Designing a minibinder against a Stappia endonuclease/exonuclease/phosphatase domain-containing protein

Our target is an endonuclease/exonuclease/phosphatase domain-containing protein from Stappia, or possibly one domain of it: MPRGLDFITVGFWNIEKHYKITADKSVPFGYQMSASTYFVVEQIVNWYRTYHVDVIVLAEVVDGSGAGDRFMHYLATRLNAVGYPAPAFRSGFRWSPTRSGTKSVCNFGFLWNTEVPGLQGLGERVSWYWEKDHTRPALILPTGVATIGAIHAKASRGNRKDGKQPPYNQAMKEISEAALHIGRQNRPGLLIGDMNVPFDSVPFDWKRTMAQYGWGQVPPNVAPTHVTRGLDEFKRYEGRHASVLDYAWRNPGIAQCLPENPHPGYQSWDYVDHAPIMYHVATTANELPIVILEEKKNEGQGRPVPA

Here is the starting binder: MDYGSPDAVRLFNFLTAAVFLSEENPDNIDEVEEEVVAAFREAMAGSPLAEAYLAILKEEFELYKDYYARRR

Predicted starting complex, target first:
């Protein structure tokens, strides 16, 4: 029962630029990995085991002295060694082309399973989209199912001290221009990532602009997706400490865009201040993936949320 | 497992070595494992977690032996 070119599962995680595998001559065999990095690796392995994710994009991957490439390669190898059915993940890493990004905050790591139809040779087709006045270029992954635009927008809430810019204006400008760029290809399109614009706070004029381009928001199946680091589990949903910053937009070529909740629970907030997000994406209205996904969700009882 | 403990951090360093050394020596992973396990036992000497974590490290090497065998 071979897969067609009409379905793909995409994951995204802003991992907060602390996670890498470091060359370190002071440890046996010359490499070290922090507990936080190991945690992230094992969660990503669980995404494949649970949801059979096909494409994974990570934001804020650090690349000092090759650390980012090393981390992405480790992930691909780990997935390939432990995955069932056996996957064939490849890894890539891209530095931001923007001149204002002198630090590695505007980088993406990415993984794709070459056993999936439409993903062969993806790494050679990956490109950046940006204009001269953009601060956060979008990563464009043109799969055989849909073109994915990965977003890590700059926080642009307006300076409350100055009040000089409308809230979220620069982020929405860049997101909308990425949507137009993808739309010119006349193919199914997904924008996924850290939008840095709360899901419920997209200004009306920008929602209207996106709708005129044919794009609509898709909420994640996890909320919040961002918390203030260091808060205990009882405070993480309080007002200004929590928001839904990570989500997707889709164009009309995507008939179904179904969120999963890959978040491992409250303990992850000790390690990463963003939750991962994941979407099953179909270009047809066929119901087969939905039936399978519902069976997977019901495998065990829901875990209790600790008091 | 307490991921932040000194013993867990040592394990993570050796798990990292297992990946990269196996990739560099795909035809000789048994020899790599012998060297890495010996270093691990020395680093963990006196720890009550040494045997449990060694089991994890050995399982990791079995994964890479199987993985690289499939690719031949």
């Amino acid at each position: 029962m071979p897969r067609g070119l009409d379905f793909i599962t995409v994951g995204f995680w802003n991992i907060e630029k602390h996670y890498k595998i470091t060359a370190d001559k002071s440890v046996p065999f010359g490499y070290q990995m922090s507990a936080s990095t190991y945690f992230v690796v094992e969660q990503i392995v669980n995404w494949y085991r649970t949801y059979h994710v096909d494409v994974i994009v990570l934001a804020e991957v650090v690349d000092g002295s090759g650390a980012g490439d090393r981390f992405m390669h480790y992930l691909a190898t780990r997935l390939n060694a432990v995955g069932y059915p056996a996957p064939a993940f490849r890894s890539g890493f891209r530095w931001s082309p923007t001149r204002s990004g002198t630090k590695s905050v505007c980088n993406f790591g990415f993984l794709w399973n070459t056993e999936v139809p439409g993903l062969q040779g993806l790494g050679e087709r990956v490109s950046w989209y940006w204009e001269k006045d953009h601060t956060r270029p979008a990563l464009i992954l043109p799969t055989g199912v849909a073109t994915i635009g990965a977003i890590h927008a700059k926080a642009s809430r307006g300076n409350r001290k100055d009040g000089k810019q409308p809230p979220y204006n620069q982020a929405m400008k860049e997101i909308s221009e990425a949507a137009l760029h993808i739309g010119r290809q006349n193919r199914p399109g997904l924008l996924i990532g850290d939008m840095n614009v709360p899901f419920d706070s997209v200004p009306f004029d920008w929602k209207r602009t996106m709708a005129q381009y044919g794009w609509g928001q898709v909420p994640p199946n996890v909320a919040p997706t961002h918390v203030t680091r260091g808060l205990d589990e009882f405070k993480r949903y309080e007002g200004r400490h929590a928001s839904v910053l990570d989500y997707a937009w889709r164009n009309p070529g995507i008939a179904q865009c179904l969120p999963e909740n890959p978040h491992p629970g409250y303990q992850s907030w000790d390690y990463v201040d963003h939750a991962p997000i994941m979407y099953h994406v179909a270009t047809t209205a066929n119901e087969l993936p939905i039936v399978i996904l519902e069976e997977k969700k019901n495998e065990g009882q829901g875990r209790p949320v600790p008091a | 497992m307490d991921y932040g403990s000194p013993d867990a951090v040592r394990l993570f360093n050796f798990l990292t070595a297992a990946v990269f050394l196996s990739e560099e020596n795909p035809d000789n992973i048994d020899e790599v494992e012998e060297e890495v396990v010996a270093a691990f036992r020395e680093a963990m000497a006196g720890s009550p977690l040494a045997e449990a974590y060694l089991a994890i490290l050995k399982e990791e090497f079995e994964l890479y032996k199987d993985y690289y065998a499939r690719r031949r």

Every structure and binding effect described here was predicted by computation, and none was measured.

Round 1. The F20L/E35Y/R70A variant was predicted to bind far worse, and we dropped it. In the starting binder, F20 on helix 1 lay against target Y31, R70 and Y74, E35 on helix 2 touched target F29, and the binder's own R70 hydrogen-bonded to the target's N80 backbone. The variant could not be placed reliably, so the cause remained open.

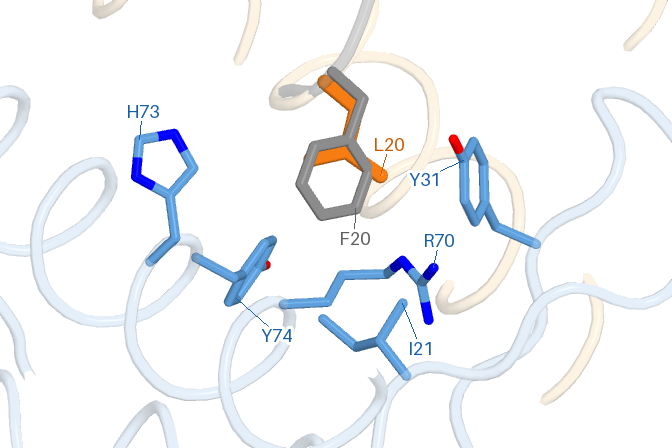
F20L near target Y31, R70 and Y74, with the old side chain gray, the new one orange and target residues blue. These views use one predicted model apiece and draw its polar contacts as dashes; the discussion ignores those that don't recur across predictions.

Round 2. Against the target, L21A/E23L was predicted to perform worse than the current lead, still our starting design. Binder A21 kept touching target F29, although binder F14 and A39 no longer did. Binder L23 stayed beside target H73, but leucine cannot make glutamate's hydrogen bond, a plausible part of the cost.

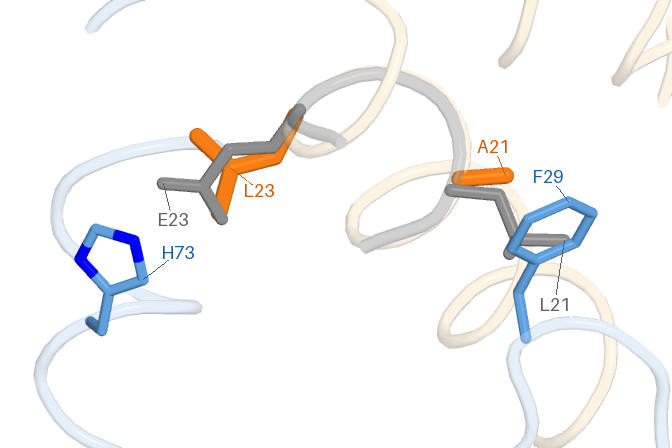
E23L and L21A with target H73 and F29.

Round 3. Variant F20A/E60Q/R70K behaved in the model as a severely compromised binder. No dependable complex emerged. Alanine removed the binder's F20 ring, glutamine removed the charge that paired E60, on helix 3, with target R78, and lysine shortened binder R70. Any of these could have mattered.

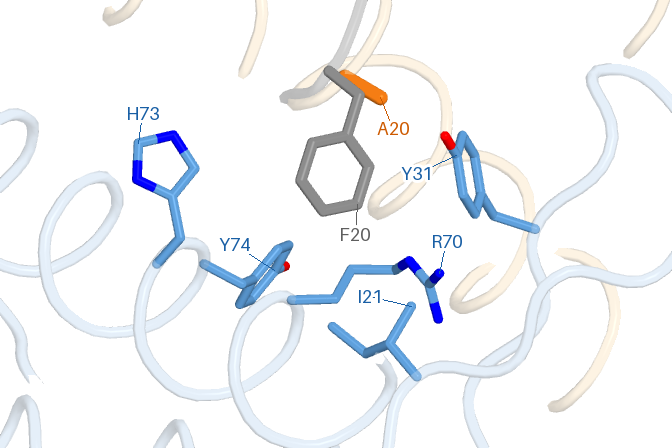
F20A overlaid on the earlier design's pose, near target Y31, R70 and Y74.

Round 4. The A17V/L21E form was expected to grip the target less tightly. Both helix 1 positions still met target F29, while binder Y3 lost target Y38 and binder F14 lost target P28. Extra bulk or a charge beside the F29 ring may have unsettled the fit.

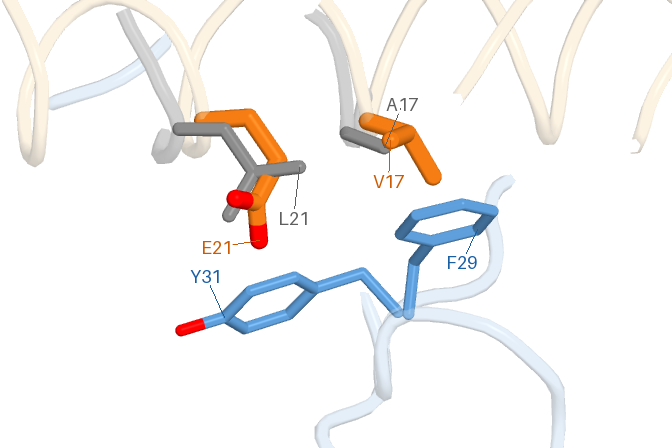
A17V and L21E beside target F29 and Y31.

Round 5. The binder was altered by L63W/R70Q, and its predicted grip loosened greatly. On helix 3, L63 had rested against target V82, and R70 had reached the target's N80 backbone. Tryptophan might have been too large, or glutamine too short, but we had no trustworthy arrangement to inspect.

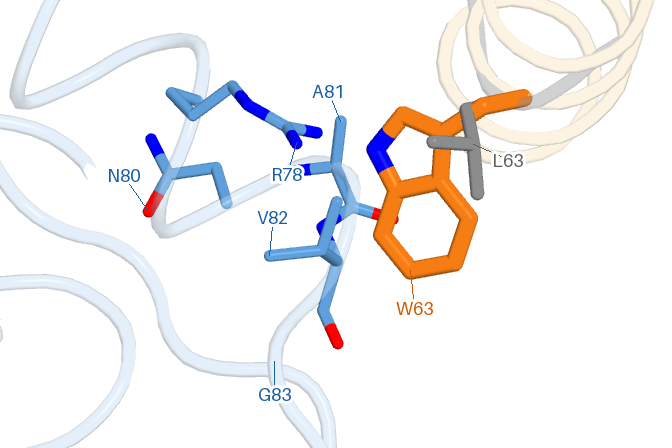
L63W superimposed on the earlier design's pose, near target A81 and V82.

Round 6. The Y3S/F14W/F20I variant showed much poorer predicted binding. Its position on the target was uncertain. It had changed aromatic side chains throughout the original interface: Y3 against target Y38 and F39, F14 against target P28 and F29, and F20 between the target's tyrosines.

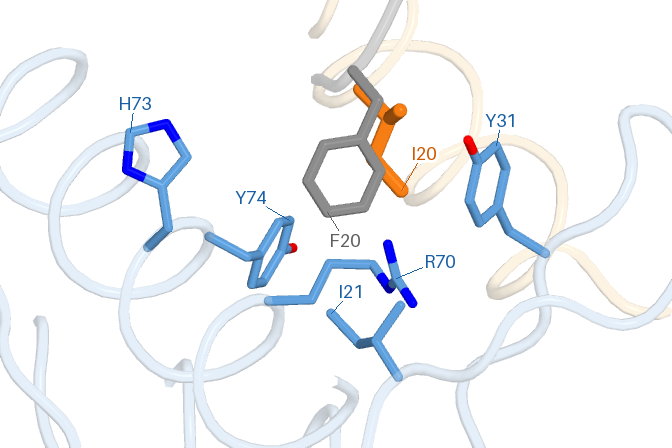
F20I near target Y31, R70 and Y74.

Round 7. E23S/Y64E/Y67R was predicted to bind far worse, and was also dropped. Binder Y64 and Y67 had covered target A81, a small nonpolar surface that charged replacements probably suit poorly. Serine also shortened the binder's reach toward target H73. With no reliable complex, these remained guesses.

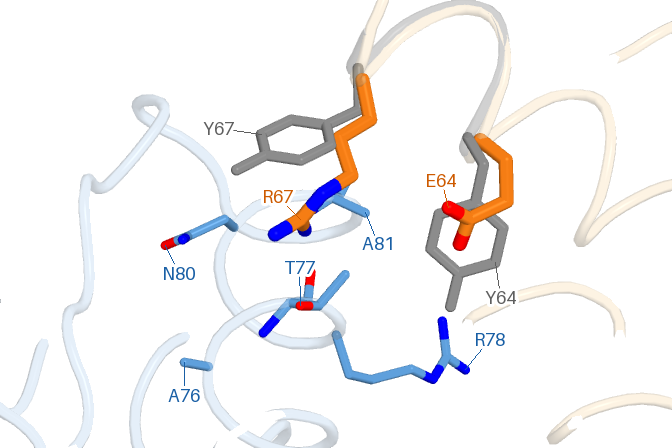
Y67R and Y64E laid over the earlier design's pose, near target N80 and A81.

Round 8. N13Q/A39V performed about on par with the current lead in the prediction. Binder Q13 traded a hydrogen bond to the target's M33 backbone for one to target Q32, and also touched target V27. Binder V39 added target P28 to its contact with F29. More contact brought no clear gain, so the lead stayed.

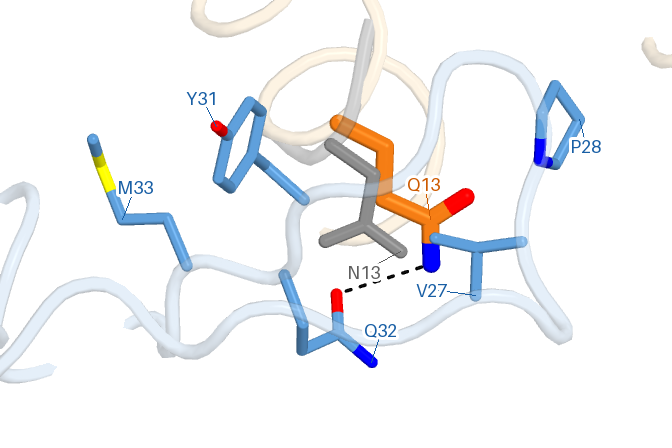
N13Q with target V27, Q32 and M33.

Round 9. Variant Y3L/N13R/Y67N behaved as a weaker binder in the model. Binder L3 kept target Y38 and F39, and N67 hydrogen-bonded to the target backbone at N80, A81 and G83. But binder R13 only grazed the target, and the bonds to the target's M33 backbone and from binder R70 were gone. The new bonds apparently did not compensate.

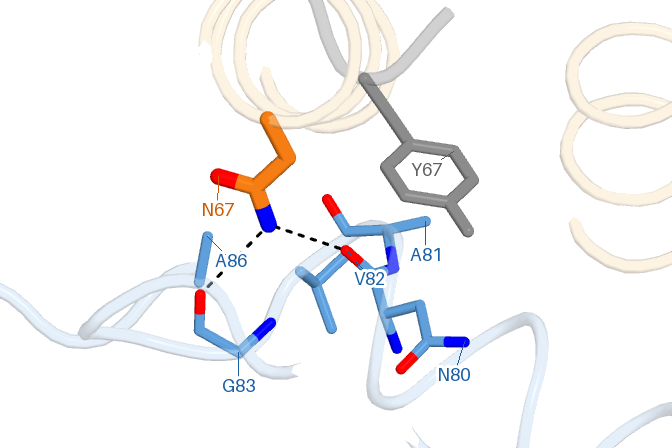
Y67N near target N80, A81 and G83.

Round 10. The Y3I/N13M/E60R form was expected to grip far less tightly. It found no convincing placement. Methionine lacks the amide of binder N13, and arginine put a positive charge where the binder had faced target R78. Repulsion was a reasonable suspect, though never tested alone.

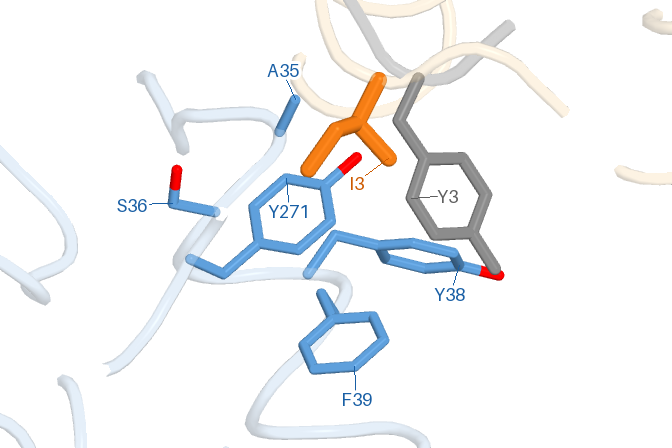
Y3I overlaid on the earlier design's pose, near target Y38 and F39.

Round 11. We came to V19A/L49K/A52E, and the predicted grip tightened. Binder A19 kept target Y74 but gave up T77, while binder Y3 gained target Y271 and E60 lay closer against target R78. Binder positions 49 and 52, on helix 3, made no lasting target contact before or after. A smaller residue 19 may have eased the fit, or the new charges may have helped the helix. All three replacements entered the current lead.

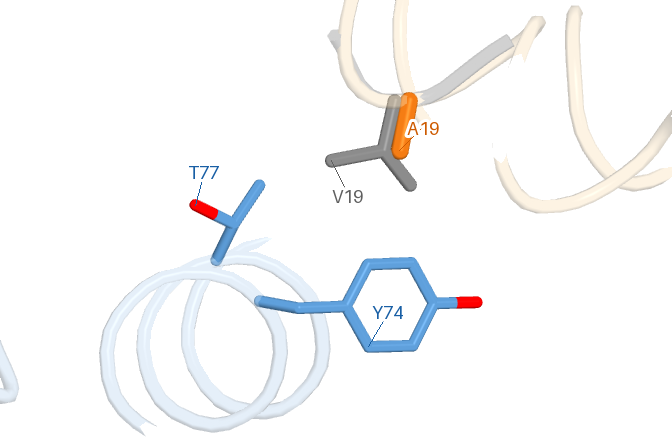
V19A beside target Y74 and T77.

Round 12. The F20Y/L21M/V36Y variant showed far poorer predicted binding. Binder Y20 hydrogen-bonded to the target's R70 backbone but lost target Y74. Binder M21 and E35 came away from target F29, though Y36 stayed against it. Even keeping a ring at position 20 did not preserve the packing in this combination.

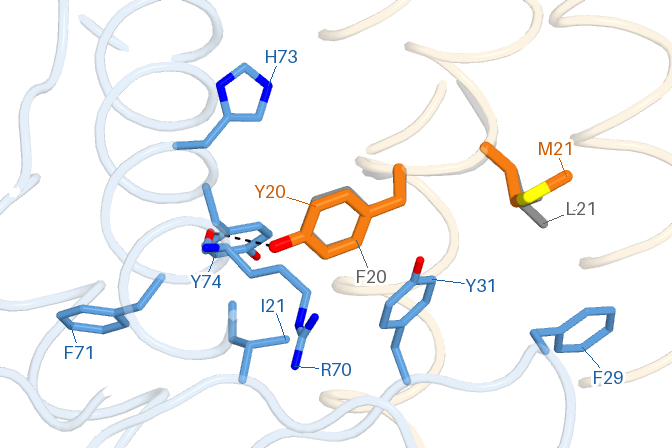
F20Y and L21M near target F29, Y31, R70 and Y74.

Round 13. Y3H/T16V was predicted to bind better, and became the current lead. Binder T16 had touched target Y31, whereas V16 met target I21, M33 and Y74. Exchanging a hydroxyl for a methyl plausibly suited these largely nonpolar neighbors. Meanwhile, binder H3 left target Y38, F39 and Y271 for P306, and binder R70 lost its hydrogen bond, so the gain came despite some losses.

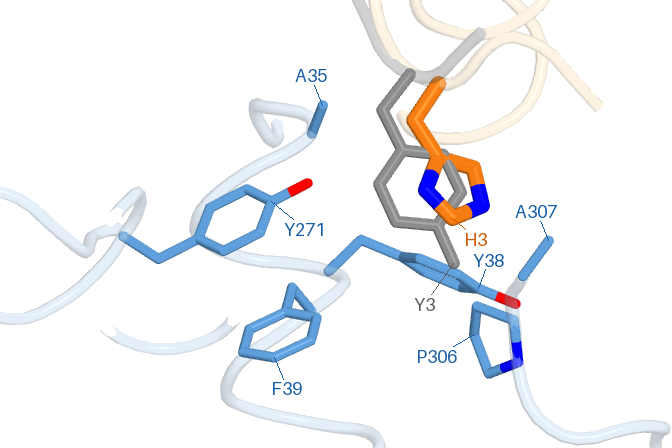
Y3H with target Y38, F39, Y271 and P306.

Round 14. H3Y/M44L/E60D was computed to perform better than the current lead, and took its place. The restored binder Y3 touched target Y38 and A307, hydrogen-bonding to the latter's backbone. Binder D60 kept the salt bridge to target R78 with a shorter side chain, binder Y64 now bonded to R78 too, and binder R70 regained its bond. Binder position 44, on helix 2, still had no steady target contact. We could not apportion the credit.

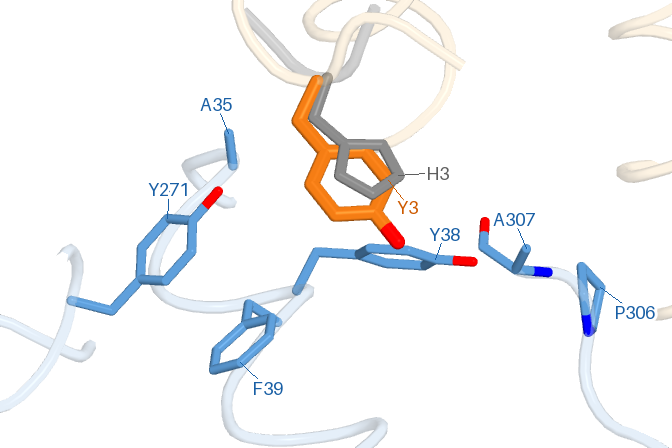
H3Y with target Y38, P306 and A307.

Round 15. Variant G4V/F12W/V16F behaved as a badly compromised binder in the prediction. Binder position 4 still only brushed target A35. Binder W12 extended to target S34, V305 and P306, and F16 added target Y31 and Y74, while binder Y3 lost target Y38. Crowding was possible, but the broader contacts did not themselves explain the decline.

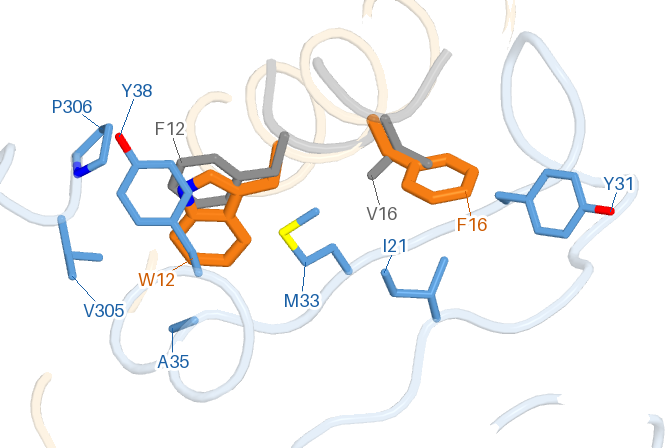
F12W and V16F near target Y31, M33, Y38 and P306.

Round 16. The A17I/E23V form was expected to hold the target much less tightly. Binder I17 touched target G30 as well as F29, but binder V36 lost F29 and F14 lost target P28, echoing round 4. Binder V23 abandoned target H73 for T77, forfeiting the hydrogen bond. Either a crowded loop or that lost bond could have contributed.

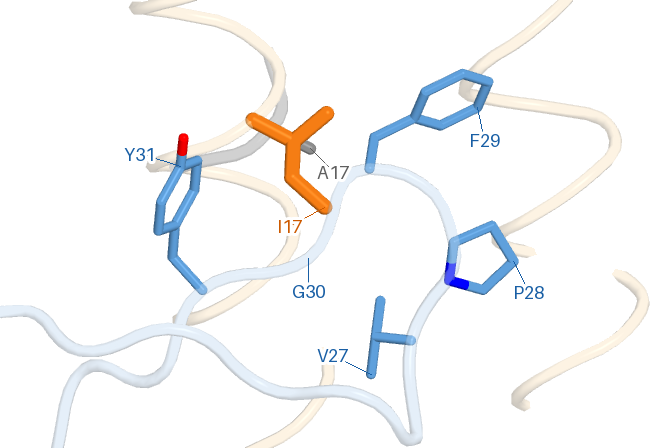
A17I beside target P28, F29 and G30.

Round 17. With N13S/L15V/L63Y, the modelled grip loosened sharply. Binder S13 lost the bond to the target's M33 backbone, though its own backbone bonded to target Q32. Binder V15 left target Y38 for M33, and Y63 kept target V82 but exchanged R303 for A81. Binder R70 also lost its bond. Shorter side chains on helix 1 and a bulkier one on helix 3 may together have spoiled the fit.

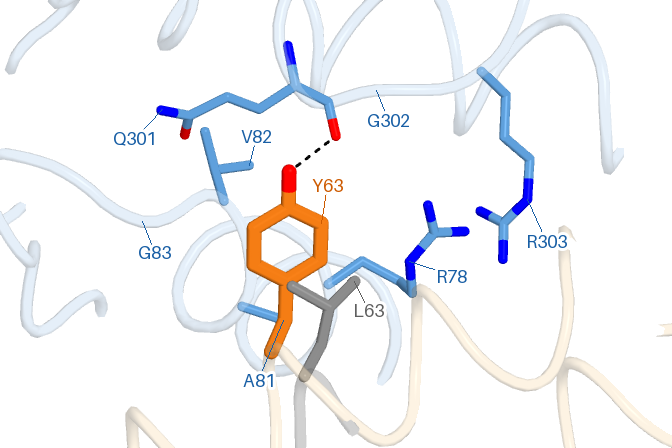
L63Y near target A81, V82 and R303.

The best design overall came from round 14, carrying T16V/V19A/M44L/L49K/A52E/E60D relative to the start. It was predicted to bind far better than the starting design, with a confidently modelled interface: MDYGSPDAVRLFNFLVAAAFLSEENPDNIDEVEEEVVAAFREALAGSPKAEEYLAILKEDFELYKDYYARRR

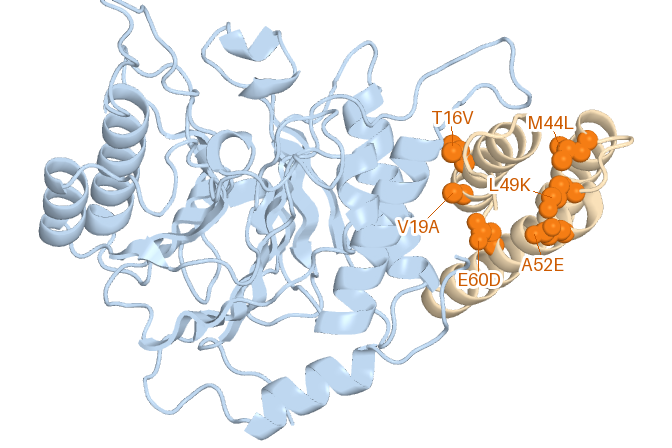
The final complex, with the target pale blue, the binder pale orange and side chains differing from the start as orange spheres.

So what does this target want? Replacements always came in groups, so these preferences are inferences. The predictions favored a largely nonpolar helix 1 on the binder: F12 and L15 against target Y38, valine at 16 against target I21 and M33, alanine at 19 against target Y74, and phenylalanine at 20 between target Y31 and Y74. Around target F29, they favored binder F14, L21 and V36, with a small A17. On helix 3, they favored L63 against target V82 and tyrosines at 64 and 67 over target A81.

They also favored well-placed polar partners on the binder: an amide at 13 near target Q32 and M33, E23 for target H73, an acid at 60 for target R78, and arginine at 70 for the target's N80 backbone, although that last bond was dispensable in round 13. Tyrosine at binder position 3 reached the target's end.

As for what to avoid, predicted binding fell in every variant that replaced binder F20, L21, E23 or R70, enlarged A17 or L63, put a ring at 16, or removed the acid at 60. Extra contacts alone were no promise of improvement.